The target is Cas2, a bacterial CRISPR-associated endoribonuclease. The site considered here spans several strands, an adjoining helix and nearby loops, and it mixes hydrophobic side chains with polar and charged ones.

Target sequence: MINNSIDIMRMIVFFDLPTITVKNKRDYVRFRKFLIKDGFDMIQWSVYCRIIAGKDSEESHFKRIKDNLPPEGSVRCLTVTEKQYASIEILVGKPKRQEIKVGGTQLLLF

The binder, a 68-residue helical minibinder, starts as: SEEESLEKIARLMEELYREGRLGIAAFLAALLLAVARERERRTGEPPSPEIRRSMARAREVLREARSQ

In silico complex, binder last:
Amino acid sequence: MINNSIDIMRMIVFFDLPTITVKNKRDYVRFRKFLIKDGFDMIQWSVYCRIIAGKDSEESHFKRIKDNLPPEGSVRCLTVTEKQYASIEILVGKPKRQEIKVGGTQLLLF
Amino acid sequence: SEEESLEKIARLMEELYREGRLGIAAFLAALLLAVARERERRTGEPPSPEIRRSMARAREVLREARSQ
């Protein structure tokens, strides 16, 4: 490590959970509620994101996700810097008016 | 490393694309391009052949997502 980085990071969670049975739906709701309680916000369907601050560690959040995994389906996790995240957020989401900024306006033009 | 991160993003993009999750795959494609472009801008180094192939794939995924 070249410096003592306190870079703001974003932890992104992608999941694909079954929702056919009553148990599936219950597990889905429980996992979604856990993510929200743990400070994650929805970016799009099945994609959640939260800021990782200096007091919170990536390892701590990753461990809590592992401890709360639903019994079926898949859950994937990826961490990027805030700068990297800001570069992509316009490309995939439907921006709200307050979310359209000059510096981050790579509108979904593809 | 950033190269390892790019490789992970690319693998995830392809996995989700094969699983039929075009929306998420497109998100990862956009992420891949953003991270790769920022790295090249900062370092001045061209992407490796492997990363270039992944970027080309990412563009294909995004193109398909637009046509849906």

Every structure and outcome below is inferred from computational prediction, and none is measured. Each trial modifies the baseline, meaning the best design so far.

Trial 1 makes L62V in the binder's third helix. Benchmarked against the baseline, the variant ranks about equally for predicted binding. Neither design settles into a reliable position on the target, so there are no contacts to interpret. Leu62 stays.

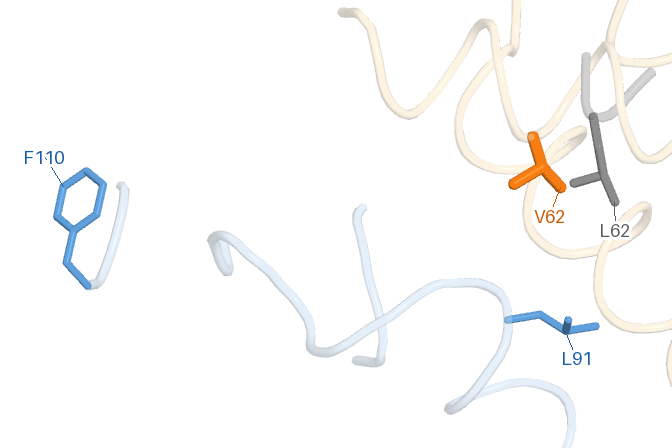
L62V near target Leu91 and Phe110, with the old side chain in gray, the new one in orange and target residues in blue. Only one of the repeated predictions is pictured each time, with dashes for its possible hydrogen bonds; some don't hold up in repeat predictions, and the text doesn't count them.

Trial 2 adds L16F to the first helix, which should make binding tighter. Where the earlier model gave no dependable placement, binder Phe16 now rests against target Phe14 and Arg76. An aromatic ring offers a broad face to both another ring and an arginine, which may help anchor the binder. L16F is carried forward.

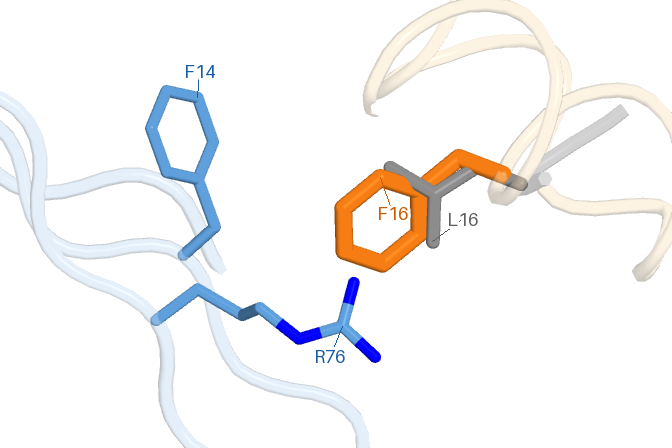
L16F beside target Phe14 and Arg76.

In trial 3, predicted binding under L6D is improved. Neither leucine nor aspartate at this first-helix position holds a consistent target contact at this stage, so the benefit may be indirect. Elsewhere, binder Glu19 gains a salt bridge to target Arg76, binder Leu31 replaces Ile9 against target Leu78, and binder Glu38 leaves target Lys83. L6D joins the baseline.

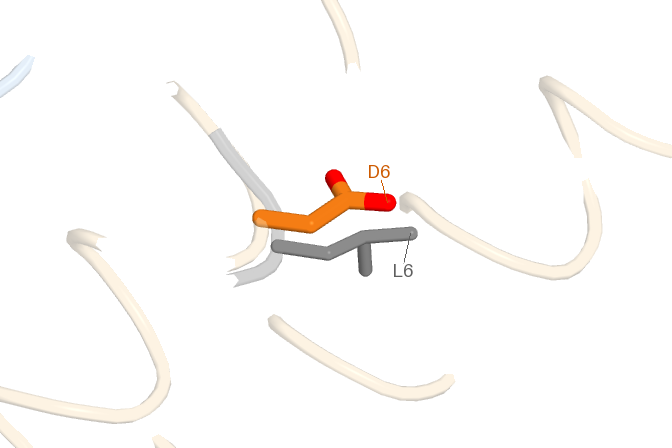
L6D, with no target residue near enough to draw.

Trial 4 flags V35S, in the second helix, for a large predicted affinity gain. Valine only lies against target Gln84, whereas serine keeps that contact and adds a hydrogen bond. A small hydroxyl plausibly suits the polar amide better than a branched hydrocarbon does. Binder Ser5 also gains a hydrogen bond to target Gln84, and binder Lys8 and Leu12 settle onto target Leu78.

In exchange, binder Lys8 loses its hydrogen bond to the backbone of target Cys77, while binder Leu31 and Glu38 leave target Leu78 and Gln84, respectively. V35S is kept.

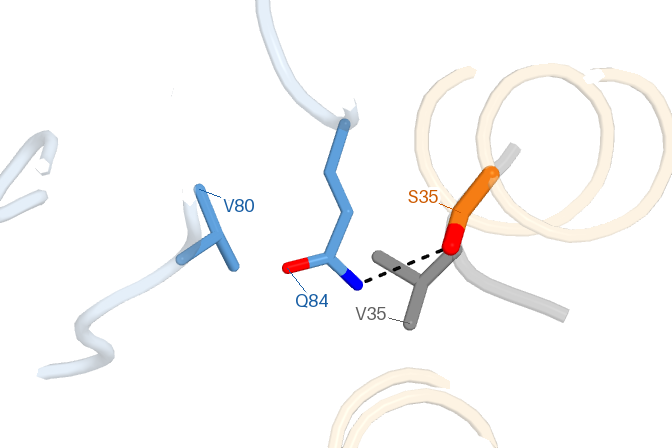
V35S beside target Val80 and Gln84.

In trial 5, the A30E variant is predicted to bind about as well as the baseline. Alanine on the second helix only grazes target Leu91, and the longer glutamate makes fuller contact. Placing a charged residue against a hydrophobic one apparently earns little, and Ala30 stays.

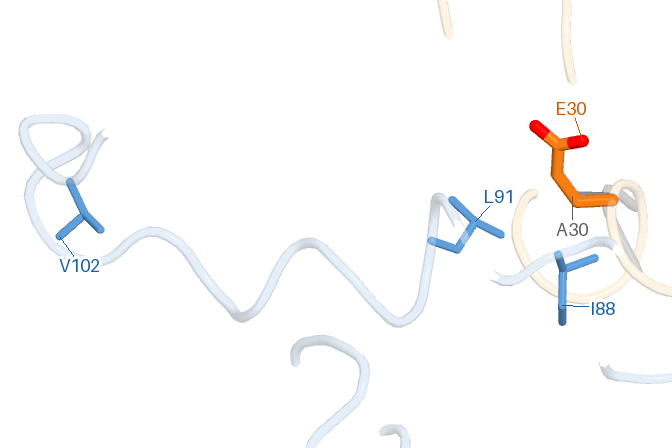
A30E near target Ile88, Leu91 and Val102.

Trial 6 tests A34Y, which ranks far below the baseline for predicted binding. Binder Ala34, on the second helix, nestles against target Ser87, Ile88 and Leu91. Tyrosine loses the isoleucine contact, and binder Lys8 comes off target Leu78. The ring is probably too bulky for so close an approach, and alanine is retained.

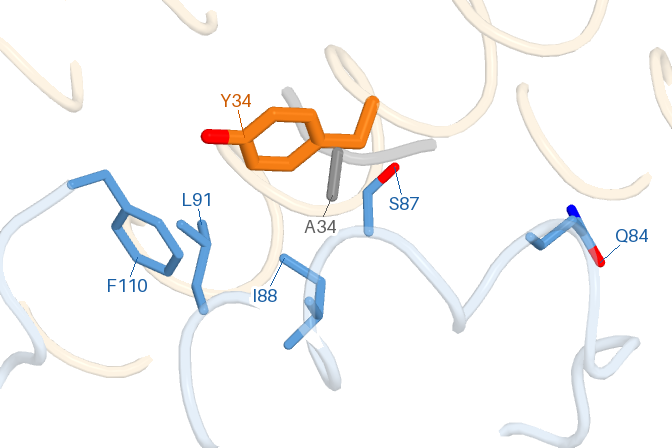
A34Y among target Gln84, Ser87, Ile88, Leu91 and Phe110.

Adding E15L to the first helix in trial 7 should make binding weaker. Binder Glu15 forms a salt bridge with target Arg76. Leucine still touches the arginine but cannot complement its charge, which likely accounts for the setback. Binder Lys8 also loses contact with target Leu78. The baseline keeps Glu15.

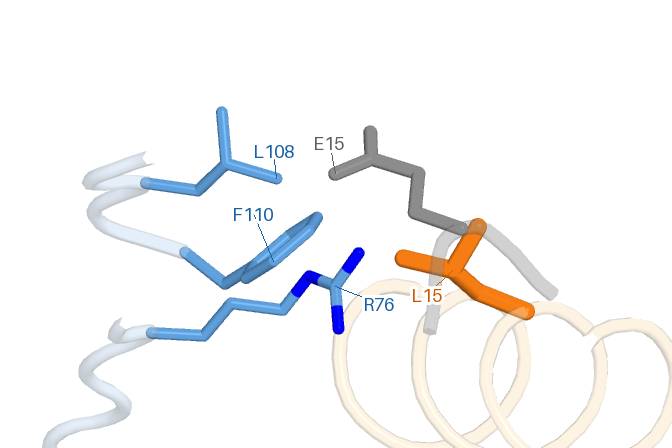
E15L near target Arg76, Leu108 and Phe110.

In trial 8, modelled binding under I9T is severely impaired. In the current baseline, Ile9 of the first helix leans on target Leu78, which threonine scarcely reaches. Both side chains are branched, but threonine is shorter and more polar, so the result suggests a need for hydrophobic bulk here. The substitution is dropped.

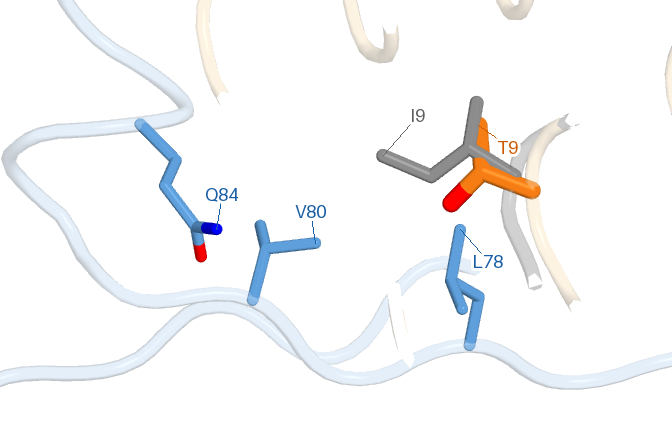
I9T near target Leu78, Val80 and Gln84.

Trial 9 flags F16D for a large predicted affinity loss. The binder ring that lay against target Phe14 and Arg76 gives way to a small charged group, and the binder can no longer be placed reliably. Aspartate might seem a natural partner for arginine, but charge apparently cannot replace the ring's packing. Phe16 remains in the binder.

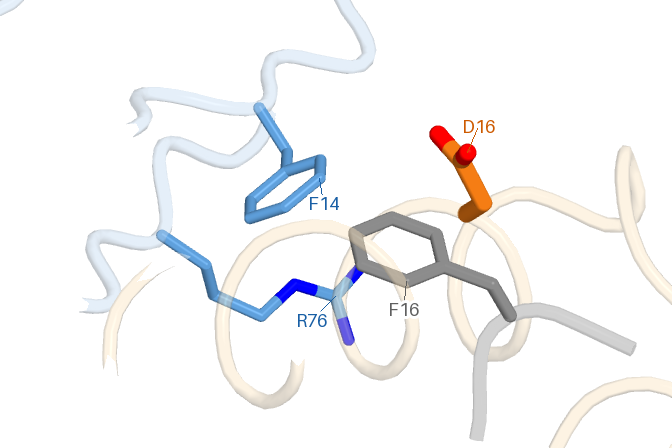
F16D laid onto the earlier design's pose, beside target Phe14 and Arg76.

In trial 10, the F16Y+L28E+L62M variant is predicted to bind far worse. In the baseline, binder Phe16 contacts target Phe14 and Arg76, second-helix Leu28 meets the same target ring, and binder Leu62 has no lasting target contact. The variant has no dependable binding position. Putting a glutamate beside the hydrophobic ring is a plausible cause, but the tyrosine hydroxyl and the methionine cannot be ruled out. All three substitutions are discarded.

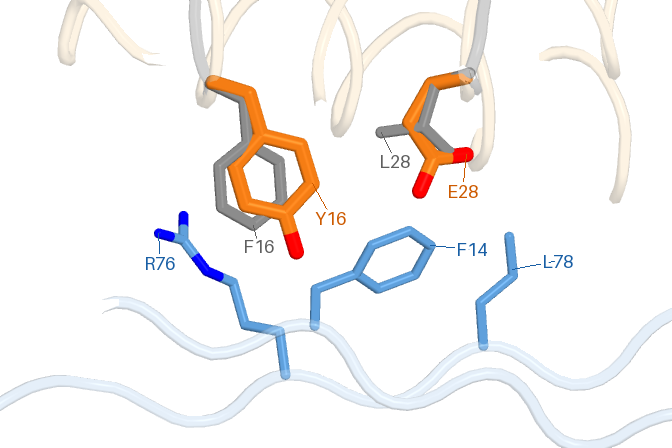
F16Y+L28E laid onto the earlier design's pose, near target Phe14, Arg76 and Leu78.

Trial 11 makes E19D in the first helix, and the variant ranks below the baseline for predicted binding. Binder Glu19 forms a salt bridge with target Arg76 while sitting near the like charge of target Asp16. Aspartate, one methylene shorter, maintains neither interaction. Losing the bridge seems to outweigh any relief from repulsion, and Glu19 stays.

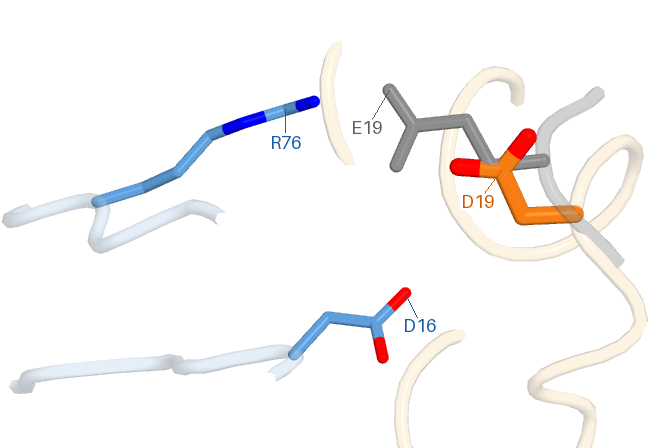
E19D near target Asp16 and Arg76.

Adding Y17M+I24Q+E38A in trial 12 should make binding tighter. On the second helix, Ile24 contacts target Phe14 and Val47. Glutamine keeps the first contact and forms hydrogen bonds to the backbone of target Phe15 and Ser46. First-helix position 17 has no consistent target contact before or after, and second-helix position 38 only brushes target Lys83 and Ser87 either way.

Elsewhere, binder Leu12 moves from target Leu78 to Phe14, binder Glu19 is no longer close to target Asp16, and binder Ala34 leaves target Ser87. The new hydrogen bonds are an attractive explanation, but no variant isolates I24Q. All three substitutions enter the baseline together.

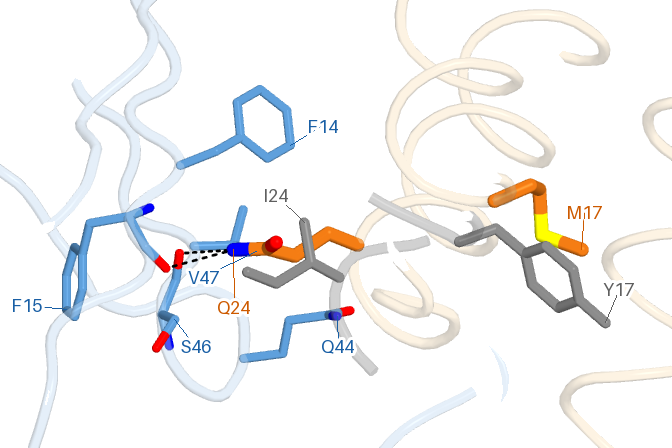
Y17M+I24Q with target Phe14, Phe15, Gln44, Ser46 and Val47.

In trial 13, predicted binding under A26G is preserved. Neither residue at this second-helix position engages the target steadily, so the lost methyl group probably matters little to the interface. Ala26 stays.

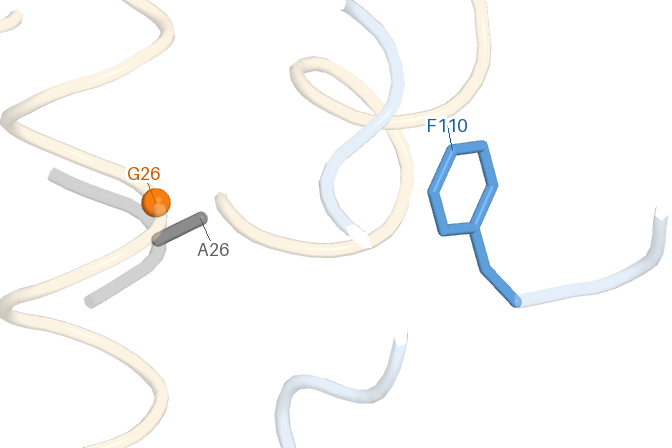
A26G near target Phe110.

Trial 14 flags the reversion F16L for a predicted affinity loss. Leucine only skims target Phe14 and Arg76, where phenylalanine packs against both. Binder Ala34 regains contact with target Ser87, but this does not compensate. Hydrophobicity alone seems insufficient without the ring's size and flat shape, and phenylalanine is retained.

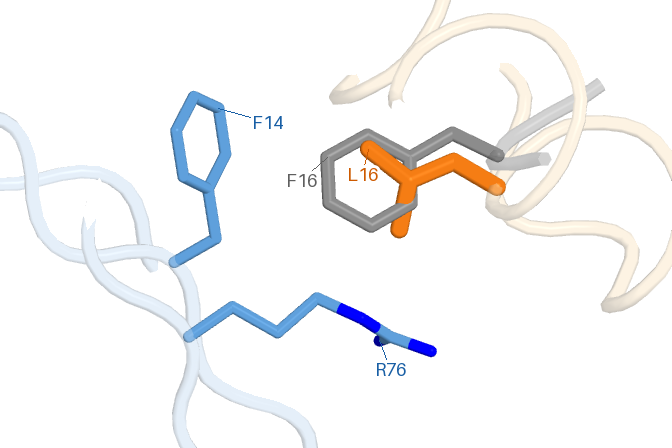
F16L beside target Phe14 and Arg76.

In trial 15, the A65Y variant is expected to bind about as well as the baseline. Alanine on the third helix makes only glancing contact with target Phe110, and tyrosine finds no stable partner. This position appears peripheral, and the substitution is not kept.

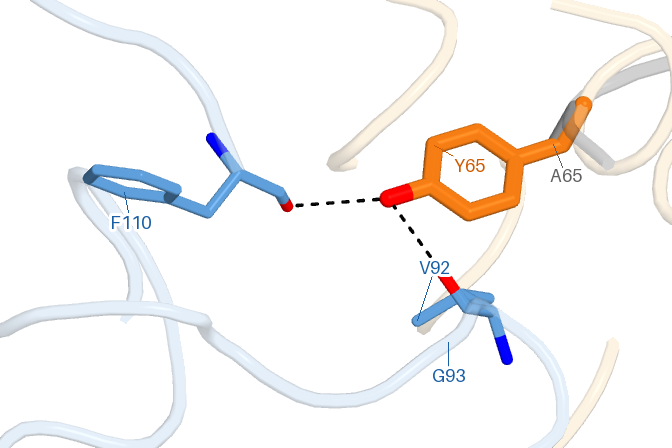
A65Y near target Val92, Gly93 and Phe110.

Trial 16 makes S5T in the first helix. Benchmarked against the baseline, it ranks lower for predicted binding. Serine forms a hydrogen bond with target Gln84, whereas threonine simply presses against target Val80 and Gln84. Its extra methyl may turn the hydroxyl out of alignment. Binder Glu2 gains packing and a backbone hydrogen bond with target Gln84, and binder Arg66 reaches target Leu107, but these additions do not offset the loss. Ser5 stays.

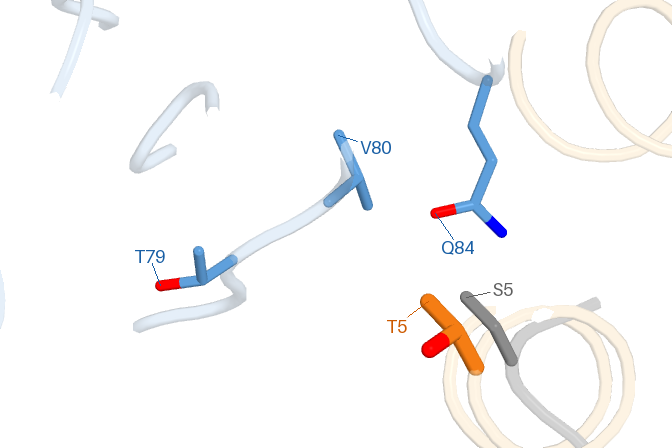
S5T near target Thr79, Val80 and Gln84.

The best design overall is the one from trial 12, carrying L6D+L16F+Y17M+I24Q+V35S+E38A. It ranks far above the starting design for predicted binding, and its interface is modelled with confidence.

Final sequence: SEEESDEKIARLMEEFMREGRLGQAAFLAALLLASARARERRTGEPPSPEIRRSMARAREVLREARSQ

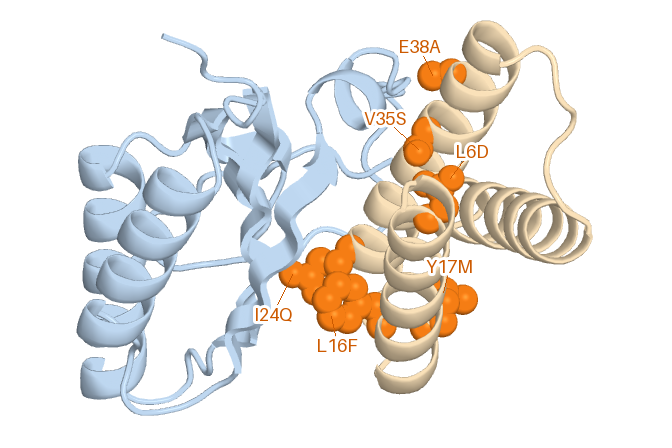
The final complex, with the target in pale blue, the binder in pale orange and side chains that differ from the start as orange spheres.

The predictions favor a binder whose first two helices cover the target's hydrophobic surface. Binder Leu12, Phe16, Phe27 and Leu28 gather around target Phe14, with phenylalanine the best residue tried at position 16. Binder Phe27, Ala30, Leu31 and Ala34 cover target Ile88, and position 34 appears to need a small side chain. Isoleucine is preferred to threonine at binder position 9, although its contact with target Leu78 does not persist in the final model, where binder Lys8 lies against that residue.

Around this surface, the predictions favor precisely sized polar groups. Glutamates at binder positions 15 and 19 pair with target Arg76. Serines at 5 and 35 form hydrogen bonds with target Gln84, joined by binder Asp6 in the final model. Binder Gln24 reaches the target backbone, though its separate contribution is untested. The changes to avoid, on these predictions, are removing the ring at binder position 16, crowding position 34, placing acidic residues against target Phe14, shortening a salt-bridging side chain, and trading a well-placed polar interaction for packing alone.